The target is a DNA-binding MurR/RpiR family transcriptional regulator from Rhizobiaceae.

Target sequence: MDAHSSQTTNGYPVEPPDSVEGLKALVVSRRLEFPERMRQIGMYAFQHPHQMAFMTIQEIARATGTSASSVHRFAKTFGFDDYTALRRVFQKHIALTARENDGRA

Starting antibody Fv, numbered sequentially along each chain: VH: QVQLVQSGAEVKKPGSSVKVSCKASGGTFGDYVISWVRQAPGQGLEWMGGIVADFDASNYAQKFQGRVTITADESSAYMELSSLRSEDTAVYYCATDSGLDVGTGMHYWGQGTLVTVSS VL: DIQMTQSPSTLSASVGDRVTITCRASQNIGNGLAWYQQKPGKAPNLLIYKASTLHTGVPSRFSGSGSGTEFTLTISSLQPDDLATYYCQQLIYRFTFGQGTKVEVK

Predicted structure:
């Protein structure tokens, strides 16, 4: 009964999203398993996208009360190769949000 | 186990916004998925979006992207639909899963809130 | 988004009949499907989740089967209390519903 990877839910592989909206969609769909430390990082990440875009892995670990290895594993949970790939998704999000705000001004 | 109580019926003019609330009694939303589902008169069910309150993580159906905002706190969830049109006349339901597994369905439903959009 | 197609749209049957409703997904959804019953003027009620798991309190005459893209809800012996509209819903991505199947008595 334990032949299945803990990285996928219902046997569906997780493809890394290219947007914060995609990350949130995976959370809402419950296609991911979130141990407590991953939940702590996820709660932080979606409420603090600026910090996710610009903070180092060590700074995020400190802010969430977790470890660098936990932050790395958080990225792997979403299907990214590493934290840097996840960080780029947040950086893209911040850049798009800034463009929208400028268009409103 | 959880009862969901929604705010009362509303009558709105085209172009305005509506905000419907959903309150959990006997528990908190936490890591439950809270969904909003609507049903126009004589029509089927239509999922609008959902949220996991602890994460402040929401996801919307493509049809409503840009017009709907779903928010939540520990015991209440809210759905705001903007730029209302007559086609938005419907009963709006909140619903939650059981907080267990993927694919568990919407175990708990609110009583529904009729929103009427007319000039 | 994942499209869910139910058939038939309307079904007329007699009390005691075996009733079968089908639901087809536009892509593989595994067992991530639920069935709901809705009576006029009421909120939907969950019948079946994970394609085949009966929700607590649902009569054993209801059963669900299928996986992947094709799913079936069966009522083994239709009762008057089963007159309702039935909906399938995928629970993989953006939780779309089928268009519904209304079950009527002849």
């Amino acid at each position: 009964m334990d032949a299945h990877s803990s990285q996928t839910t219902n046997g569906y592989p997780v493809e890394p999203p290219d947007s914060v909206e995609g990350l949130k969609a995976l959370v809402v769909s419950r296609r991911l398993e979130f141990p407590e430390r991953m939940r702590q990082i996820g709660m932080y990440a979606f409420q603090h996208p600026h910090q996710m875009a610009f903070m180092t892995i060590q700074e995020i670990a400190r802010a969430t009360g977790t470890s660098a290895s936990s932050v790395h594993r958080f990225a792997k949970t979403f299907g990214f190769d590493d934290y840097t790939a996840l960080r780029r998704v947040f950086q893209k999000h911040i850049a798009l949000t800034a463009r929208e705000n400028d268009g409103r001004a | 186990q959880v009862q969901l109580v929604q705010s009362g019926a509303e009558v709105k003019k085209p172009g305005s916004s509506v905000k419907v609330s959903c309150k959990a009694s006997g528990g908190t939303f936490g890591d439950y998925v809270i969904s909003w589902v609507r049903q126009a008169p004589g029509q089927g069910l239509e999922w609008m979006g959902g949220i996991v309150a602890d994460f402040d993580a929401s996801n919307y159906a493509q049809k409503f992207q840009g017009r709907v905002t779903i928010t939540a706190d520990e015991s209440s969830a809210y759905m705001e639909l903007s730029s209302l049109r007559s086609e938005d006349t419907a009963v709006y339901y909140c619903a939650t899963d059981s907080g267990l597994d993927v694919g568990t369905g919407m175990h708990y439903w609110g009583q529904g809130t009729l929103v009427t959009v007319s000039s | 988004d994942i499209q869910m197609t139910q058939s038939p749209s309307t079904l007329s049957a007699s009390v005691g009949d075996r009733v079968t409703i089908t639901c087809r997904a536009s892509q593989n959804i595994g067992n991530g499907l639920a069935w709901y019953q809705q009576k006029p003027g009421k909120a939907p009620n969950l019948l079946i989740y994970k394609a085949s798991t009966l929700h607590t309190g649902v009569p054993s005459r209801f059963s669900g089967s299928g996986s992947g893209t094709e799913f079936t809800l069966t009522i083994s012996s239709l009762q008057p209390d089963d007159l309702a509209t039935y909906y399938c819903q995928q629970l993989i991505y953006r939780f779309t519903f089928g268009q519904g199947t209304k079950v009527e008595v002849k």

Nothing here was measured, and every structure and outcome is a prediction.

## Round 1: VH 50 and 58, VL 30

The first mutations were VH Gly50Glu, VH Ser58Tyr and VL Gly30Met. The original residues only grazed the target: VH Gly50 at Val28, VH Ser58 at Lys24 and Val28, and VL Gly30 at Tyr12. (Residues without a VH or VL label belong to the target.)

The predicted effect was strongly negative, and the variant could not be placed reliably on the target. Each mutation enlarged a small residue, so crowding is plausible, though none can be blamed individually.

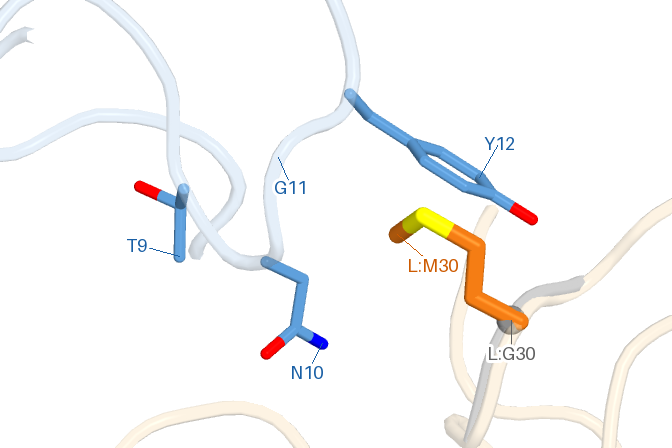
VL Gly30Met near Thr9 to Tyr12, overlaid on the earlier pose, with the old side chain gray, the new one orange and target residues blue. Each close-up shows one of several predicted models, with close polar atoms joined by dashes; a bond that most other predictions lack is treated as absent in the text.

## Round 2: VH 55, 56 and 102

Next came VH Phe55Leu, Asp56Gly and Val102Glu. In CDR-H2, VH Phe55 lay against Val27, Phe34, Arg39, Gly42 and Phe46, while VH Asp56 skimmed Lys24 and Gln47. In CDR-H3, VH Val102 rested on Thr9 and Arg30.

Predicted affinity was essentially unchanged, so the starting design stayed. VH Leu55 gave up Val27 and Phe46 but reached Met43, suggesting that leucine could serve on this largely hydrophobic patch. VH Gly56 only brushed Gln47, and VH Glu102 found no stable partner. Elsewhere, VH Asp31 lost its salt bridge to Arg39 and VH Ala57 left Val27.

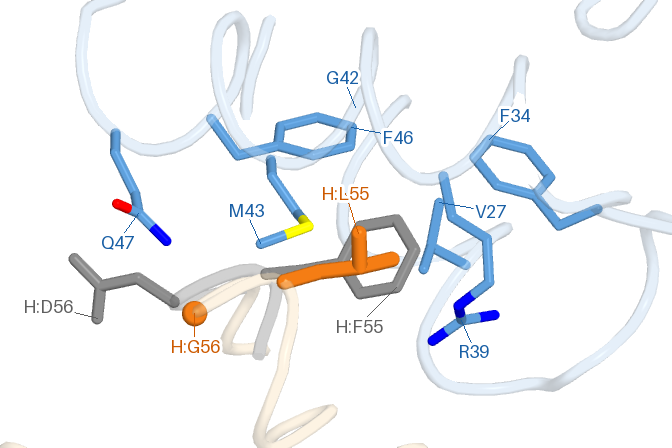
VH Phe55Leu and Asp56Gly beside Val27, Phe34, Arg39, Met43, Phe46 and Gln47.

## Round 3: VH 54, 55 and 101

This round combined VH Asp54Tyr, Phe55Lys and Asp101Trp. VH Asp54 had a salt bridge to Arg39 and a backbone hydrogen bond with Gln47. VH Phe55 covered the hydrophobic patch, and VH Asp101 made slight contact with Arg30.

The variant badly underperformed in silico, with no dependable binding geometry. Removing two acids near target arginines while putting a lysine beside Arg39 probably spoiled the charge match.

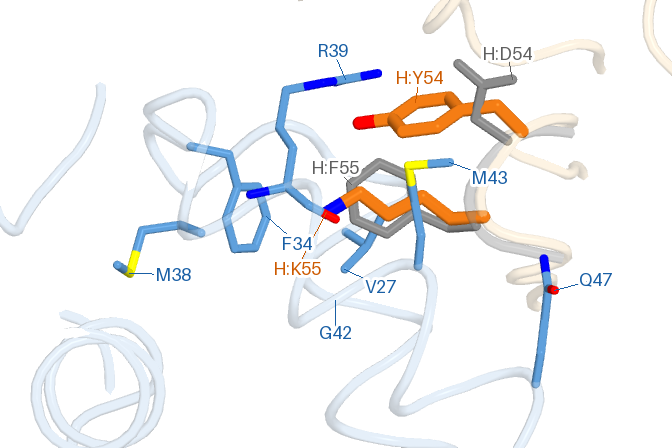
VH Phe55Lys and Asp54Tyr overlaid on the earlier pose, near Phe34, Arg39, Met43 and Gln47.

## Round 4: VH 32

VH Tyr32Leu changed a CDR-H1 residue that only brushed Arg30.

The mutation was computed to be neutral and was not kept. Leucine made the same glancing contact, and VH Phe55 picked up Met43. The tyrosine ring apparently contributed little here.

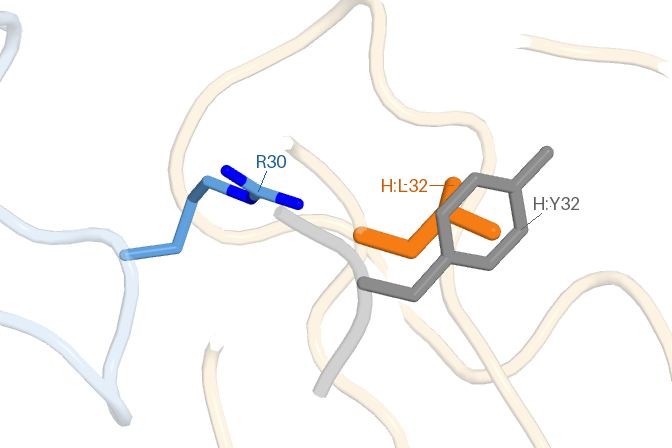
VH Tyr32Leu next to Arg30.

## Round 5: VH 101, VL 29 and 95

VH Asp101Glu was tried with VL Ile29Tyr and Phe95His. VH Asp101 grazed Arg30, VL Ile29 had a backbone hydrogen bond with Tyr12, and VL Phe95 leaned on Ser29.

The variant performed about as well in silico as the starting design, which remained in place. VH Glu101 still grazed Arg30, and VL His95 kept the Ser29 contact, perhaps because it too has a flat ring. VL Tyr29 lost the hydrogen bond. VH Asp54 and Phe55 gained Met43 and VH Val102 gained Glu33, while VH Ala57 lost Val27, so the shifts may have cancelled.

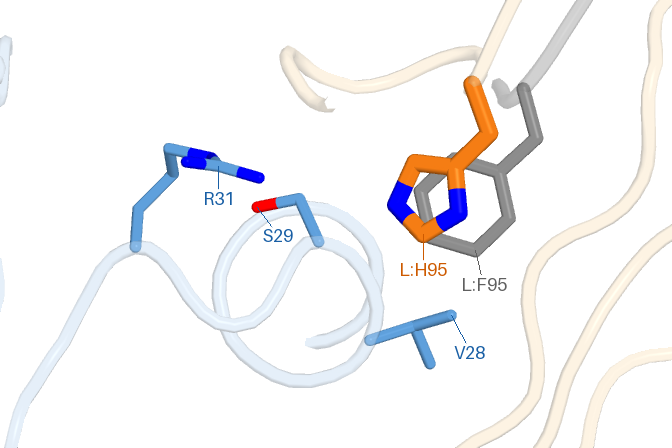
VL Phe95His near Val28, Ser29 and Arg31.

## Round 6: VH 55, VL 28 and 30

VH Phe55Pro came with VL Asn28Asp and Gly30Glu. VH Phe55 occupied the patch around Phe34. In CDR-L1, VL Asn28 was hydrogen-bonded to Tyr12, which VL Gly30 lightly touched.

Predicted affinity decreased sharply, and no trustworthy complex emerged. Proline has little of phenylalanine's reach and restricts the backbone, which may have left the patch uncovered. The new VL acids could also have contributed.

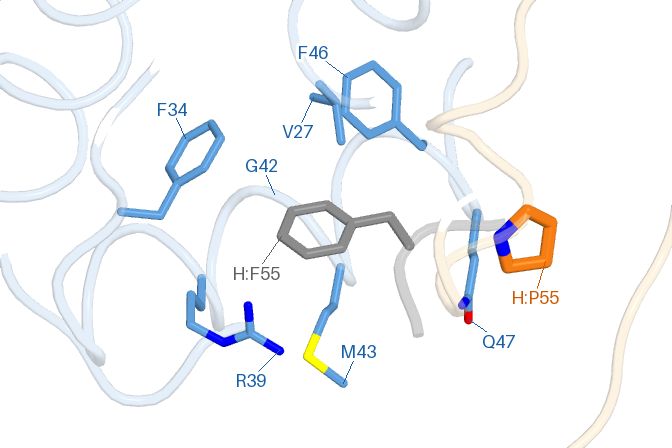
VH Phe55Pro overlaid on the earlier pose, among Val27, Phe34, Arg39, Gly42 and Phe46.

## Round 7: VH 50

VH Gly50Val was tested alone, at the start of CDR-H2, where the glycine just reached Val28.

This was computed to be highly unfavorable, leaving the binding mode uncertain. Together with the glutamate in round 1, it suggests that this position has little room for a side chain, whether charged or hydrophobic.

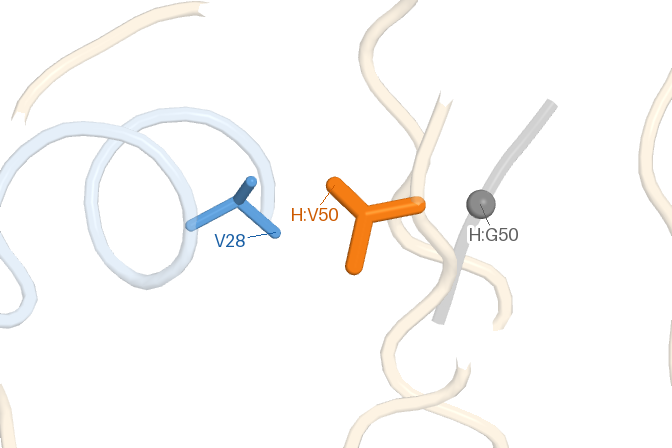
VH Gly50Val beside Val28.

## Round 8: VH 59

VH Asn59Arg replaced a residue nestled against Ala25 and Val28 on a target helix.

The predicted effect was large and negative, and the model settled on no convincing placement. Arginine is probably too long for this close approach, and it would bring positive charge near Lys24.

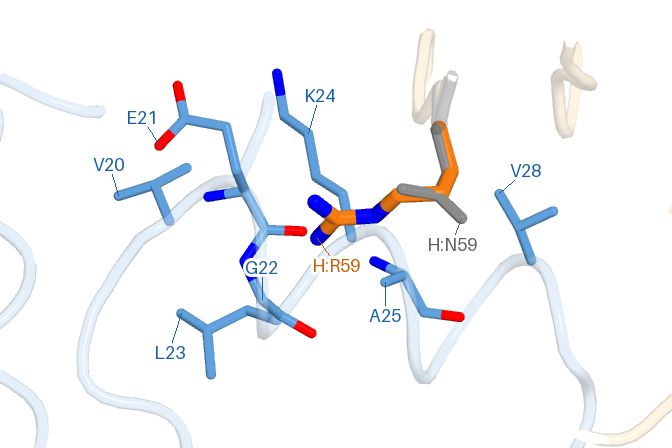
VH Asn59Arg overlaid on the earlier pose, near Glu21, Lys24, Ala25 and Val28.

## Round 9: VH 51 and 57, VL 28

The mutations were VH Ile51Leu, VH Ala57Gly and VL Asn28Ser. VH Ile51 skimmed Val28, VH Ala57 sat against Lys24 and Val27, and VL Asn28 made its hydrogen bonds with Tyr12.

Despite these modest changes, predicted affinity fell steeply and the complex was poorly defined. Losing the alanine methyl may have weakened packing and loosened CDR-H2, but the other mutations cannot be excluded.

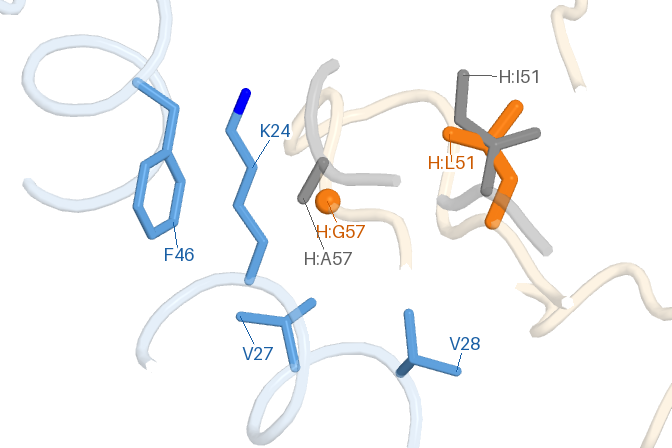
VH Ala57Gly and Ile51Leu near Lys24, Val27, Val28 and Phe46.

## Round 10: VH 33 and 57, VL 30

This round brought VH Val33Tyr, VH Ala57Asp and VL Gly30Tyr. VH Val33 fitted against Val28 and Arg30, VH Ala57 against Lys24 and Val27, and VL Gly30 grazed Tyr12.

The combination was computed to be very unfavorable and gave no credible arrangement on the target. Aspartate might pair with Lys24, but would also press a charge against Val27. Either tyrosine may have been too bulky.

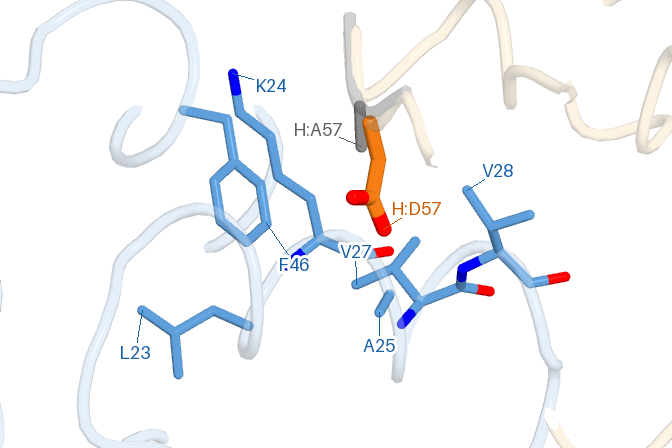
VH Ala57Asp overlaid on the earlier pose, near Lys24, Val27, Val28 and Phe46.

## Round 11: VH 51 and 56, VL 93

VH Ile51Gly and Asp56Pro were joined by VL Tyr93Asn. VH Ile51 made light contact with Val28, as did VH Asp56 with Lys24 and Gln47. VL Tyr93 lay against Ala25.

Predicted affinity increased, and this became the best design so far. VH Pro56 settled against Met43, Phe46 and Gln47, while VH Gly51 grazed Val28 and VL Asn93 grazed Ala25 and Arg31. VH Ala53 gained a backbone hydrogen bond with Arg39, VH Phe55 reached Met43, and VH Val102 reached Arg31. However, VH Val52 left Val27, and VH Asp31 and Asp54 lost their salt bridges to Arg39.

Proline's nonpolar ring plausibly suited this helix face better than a carboxylate, although the round did not isolate it.

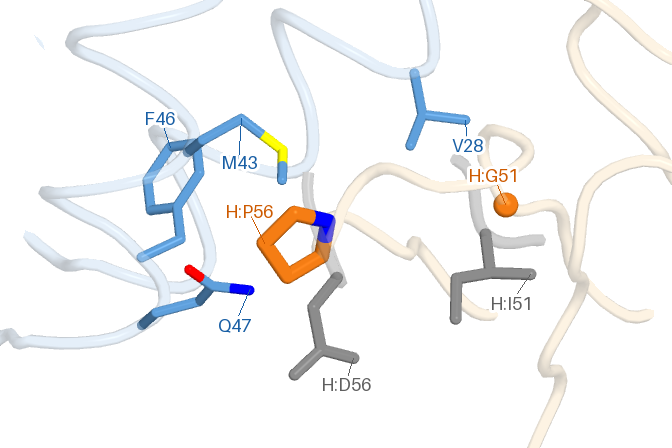
VH Asp56Pro and Ile51Gly with Val28, Met43, Phe46 and Gln47.

## Round 12: VH 56

VH Pro56Val exchanged the proline resting on Met43, Phe46 and Gln47 for a hydrophobic residue of similar size.

It underperformed the best design so far in silico, so proline stayed. Valine retained only Gln47, and the VH Ala53 hydrogen bond vanished. Salt bridges from VH Asp31 to Arg30 and Arg39 appeared but did not compensate. Proline's shape or backbone restraint therefore seems to matter beyond its hydrophobicity.

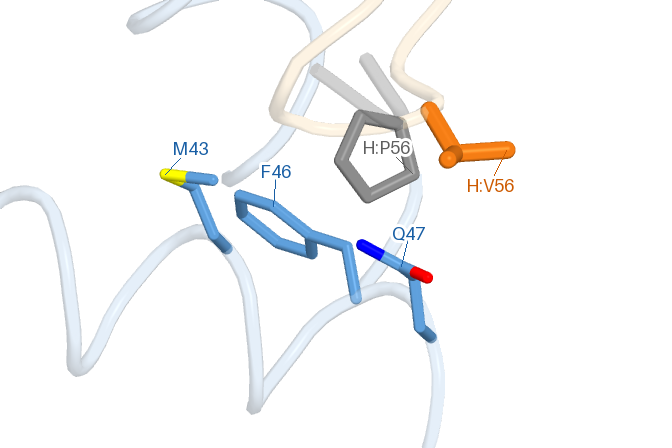
VH Pro56Val beside Met43, Phe46 and Gln47.

## Round 13: VH 55, 58 and 100

VH Phe55Leu returned, now with VH Ser58Thr and Leu100Lys. VH Phe55 spanned Val27, Phe34, Arg39, Gly42, Met43 and Phe46. VH Ser58 skimmed Lys24 and Val28, and VH Leu100 had no consistent target contact.

The predicted effect was positive, and all three mutations were carried forward. VH Leu55 kept Phe34, Arg39 and Met43, VH Thr58 additionally brushed Ala25, and VH Lys100 found no stable partner. VH Val52 regained Val27, VH Asp54 recovered its Arg39 salt bridge, and VH Ala57 reached Phe46, though the VH Ala53 hydrogen bond was lost.

The smaller leucine may have let its neighbors settle closer. It brought no net gain in round 2's combination, so any benefit may depend on context.

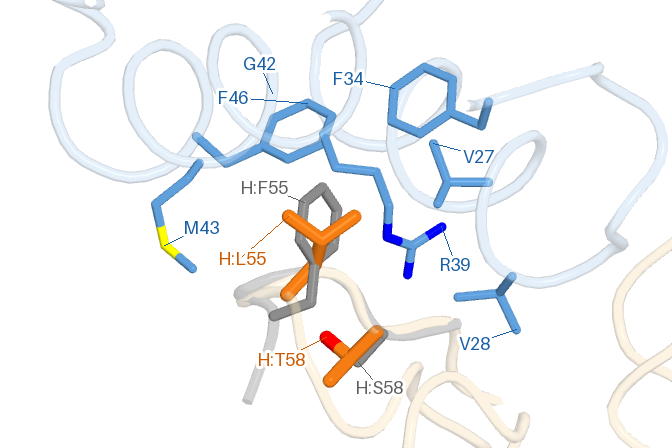
VH Phe55Leu and Ser58Thr near Val27, Val28, Phe34, Arg39, Met43 and Phe46.

## Round 14: VL 32

VL Gly32Leu added a side chain in CDR-L1, where the glycine only grazed Asn10.

The variant outperformed the best design so far in silico and replaced it. Leucine still just brushed Asn10, and VL Ile92 lost contact with Tyr12, so the contacts do not explain the gain. Replacing a flexible glycine might have steadied the loop.

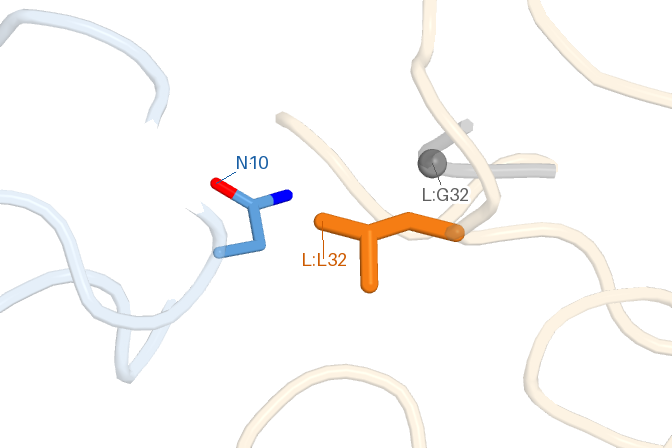
VL Gly32Leu next to Asn10.

## Round 15: VL 95

VL Phe95Met replaced the CDR-L3 ring that leaned on Ser29.

Predicted affinity decreased, and phenylalanine was retained. Methionine still reached Ser29, but VL Ile92 lost its packing against Arg31. A rigid ring may support this loop better than a flexible chain, consistent with histidine being tolerated in round 5.

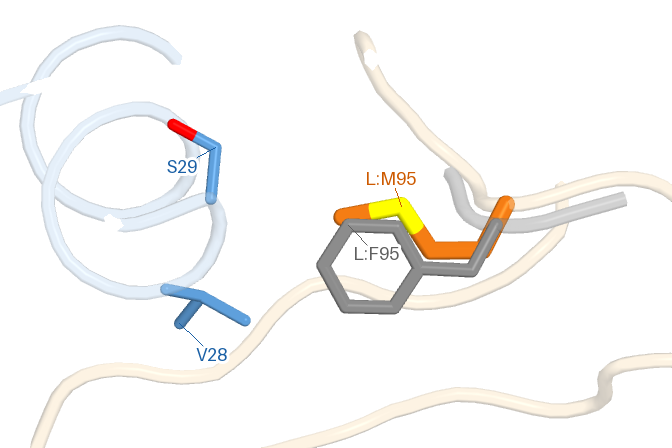
VL Phe95Met beside Val28 and Ser29.

## Round 16: VH 55 and 58, VL 92

This round combined VH Leu55Asn, VH Thr58Ser and VL Ile92Leu. VH Leu55 lay against Phe34, Arg39 and Met43, and VH Thr58 skimmed Lys24, Ala25 and Val28. VL Ile92 both packed against Arg31 and made a backbone hydrogen bond with it.

The predicted effect was severely negative, with no reliable complex, and the mutations were dropped. Asparagine is close to leucine in size but polar, a likely mismatch for Phe34 and Met43. Reshaping VL 92 may also have disturbed the Arg31 contact.

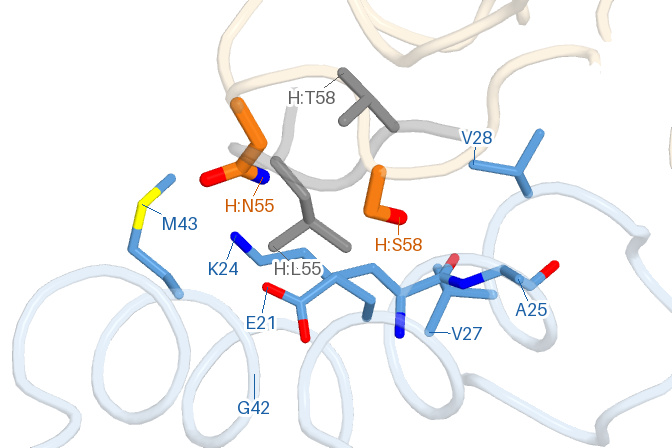
VH Leu55Asn and Thr58Ser overlaid on the earlier pose, near Lys24, Val27, Val28 and Met43.

## The resulting design

The best design overall came from round 14. It carried VH Ile51Gly, Phe55Leu, Asp56Pro, Ser58Thr and Leu100Lys, plus VL Gly32Leu and Tyr93Asn. It far outperformed the start in silico, with a confidently predicted interface.

Final sequence: VH: QVQLVQSGAEVKKPGSSVKVSCKASGGTFGDYVISWVRQAPGQGLEWMGGGVADLPATNYAQKFQGRVTITADESSAYMELSSLRSEDTAVYYCATDSGKDVGTGMHYWGQGTLVTVSS VL: DIQMTQSPSTLSASVGDRVTITCRASQNIGNLLAWYQQKPGKAPNLLIYKASTLHTGVPSRFSGSGSGTEFTLTISSLQPDDLATYYCQQLINRFTFGQGTKVEVK

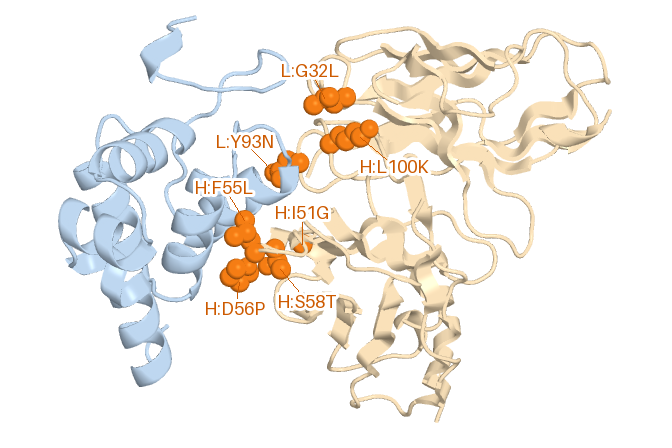
The final complex, with the target pale blue, the binder pale orange and side chains that differ from the start as orange spheres.

## What this target wants

The predictions favor a compact, mostly nonpolar CDR-H2 against the helices bearing Lys24 to Val28 and Arg39 to Phe46. VH 55 suited leucine or phenylalanine against Phe34 and Met43, and VH 56 preferred proline to valine against Met43 and Phe46. Small residues, VH Val33, Val52, Ala57 and Asn59, covered the surface around Val27 and Val28.

The target's arginines were met by acids, with VH Asp54 pairing with Arg39 and VH Asp97 with Arg30. VH Asp31 added a backbone hydrogen bond with Arg30, while VH Val102 lay against Arg30 and Arg31. On VL, the predictions favor leucine at 32 and a ring at 95 against Ser29, with VL Ile92 holding Arg31. The starting Tyr12 contacts were no longer part of the main interface.

The clearest things to avoid are added bulk at VH 50 and arginine at VH 59, each strongly unfavorable in prediction on its own. Lysine, proline or asparagine at VH 55, and glycine or aspartate at VH 57, also look risky, though these appeared only alongside other mutations.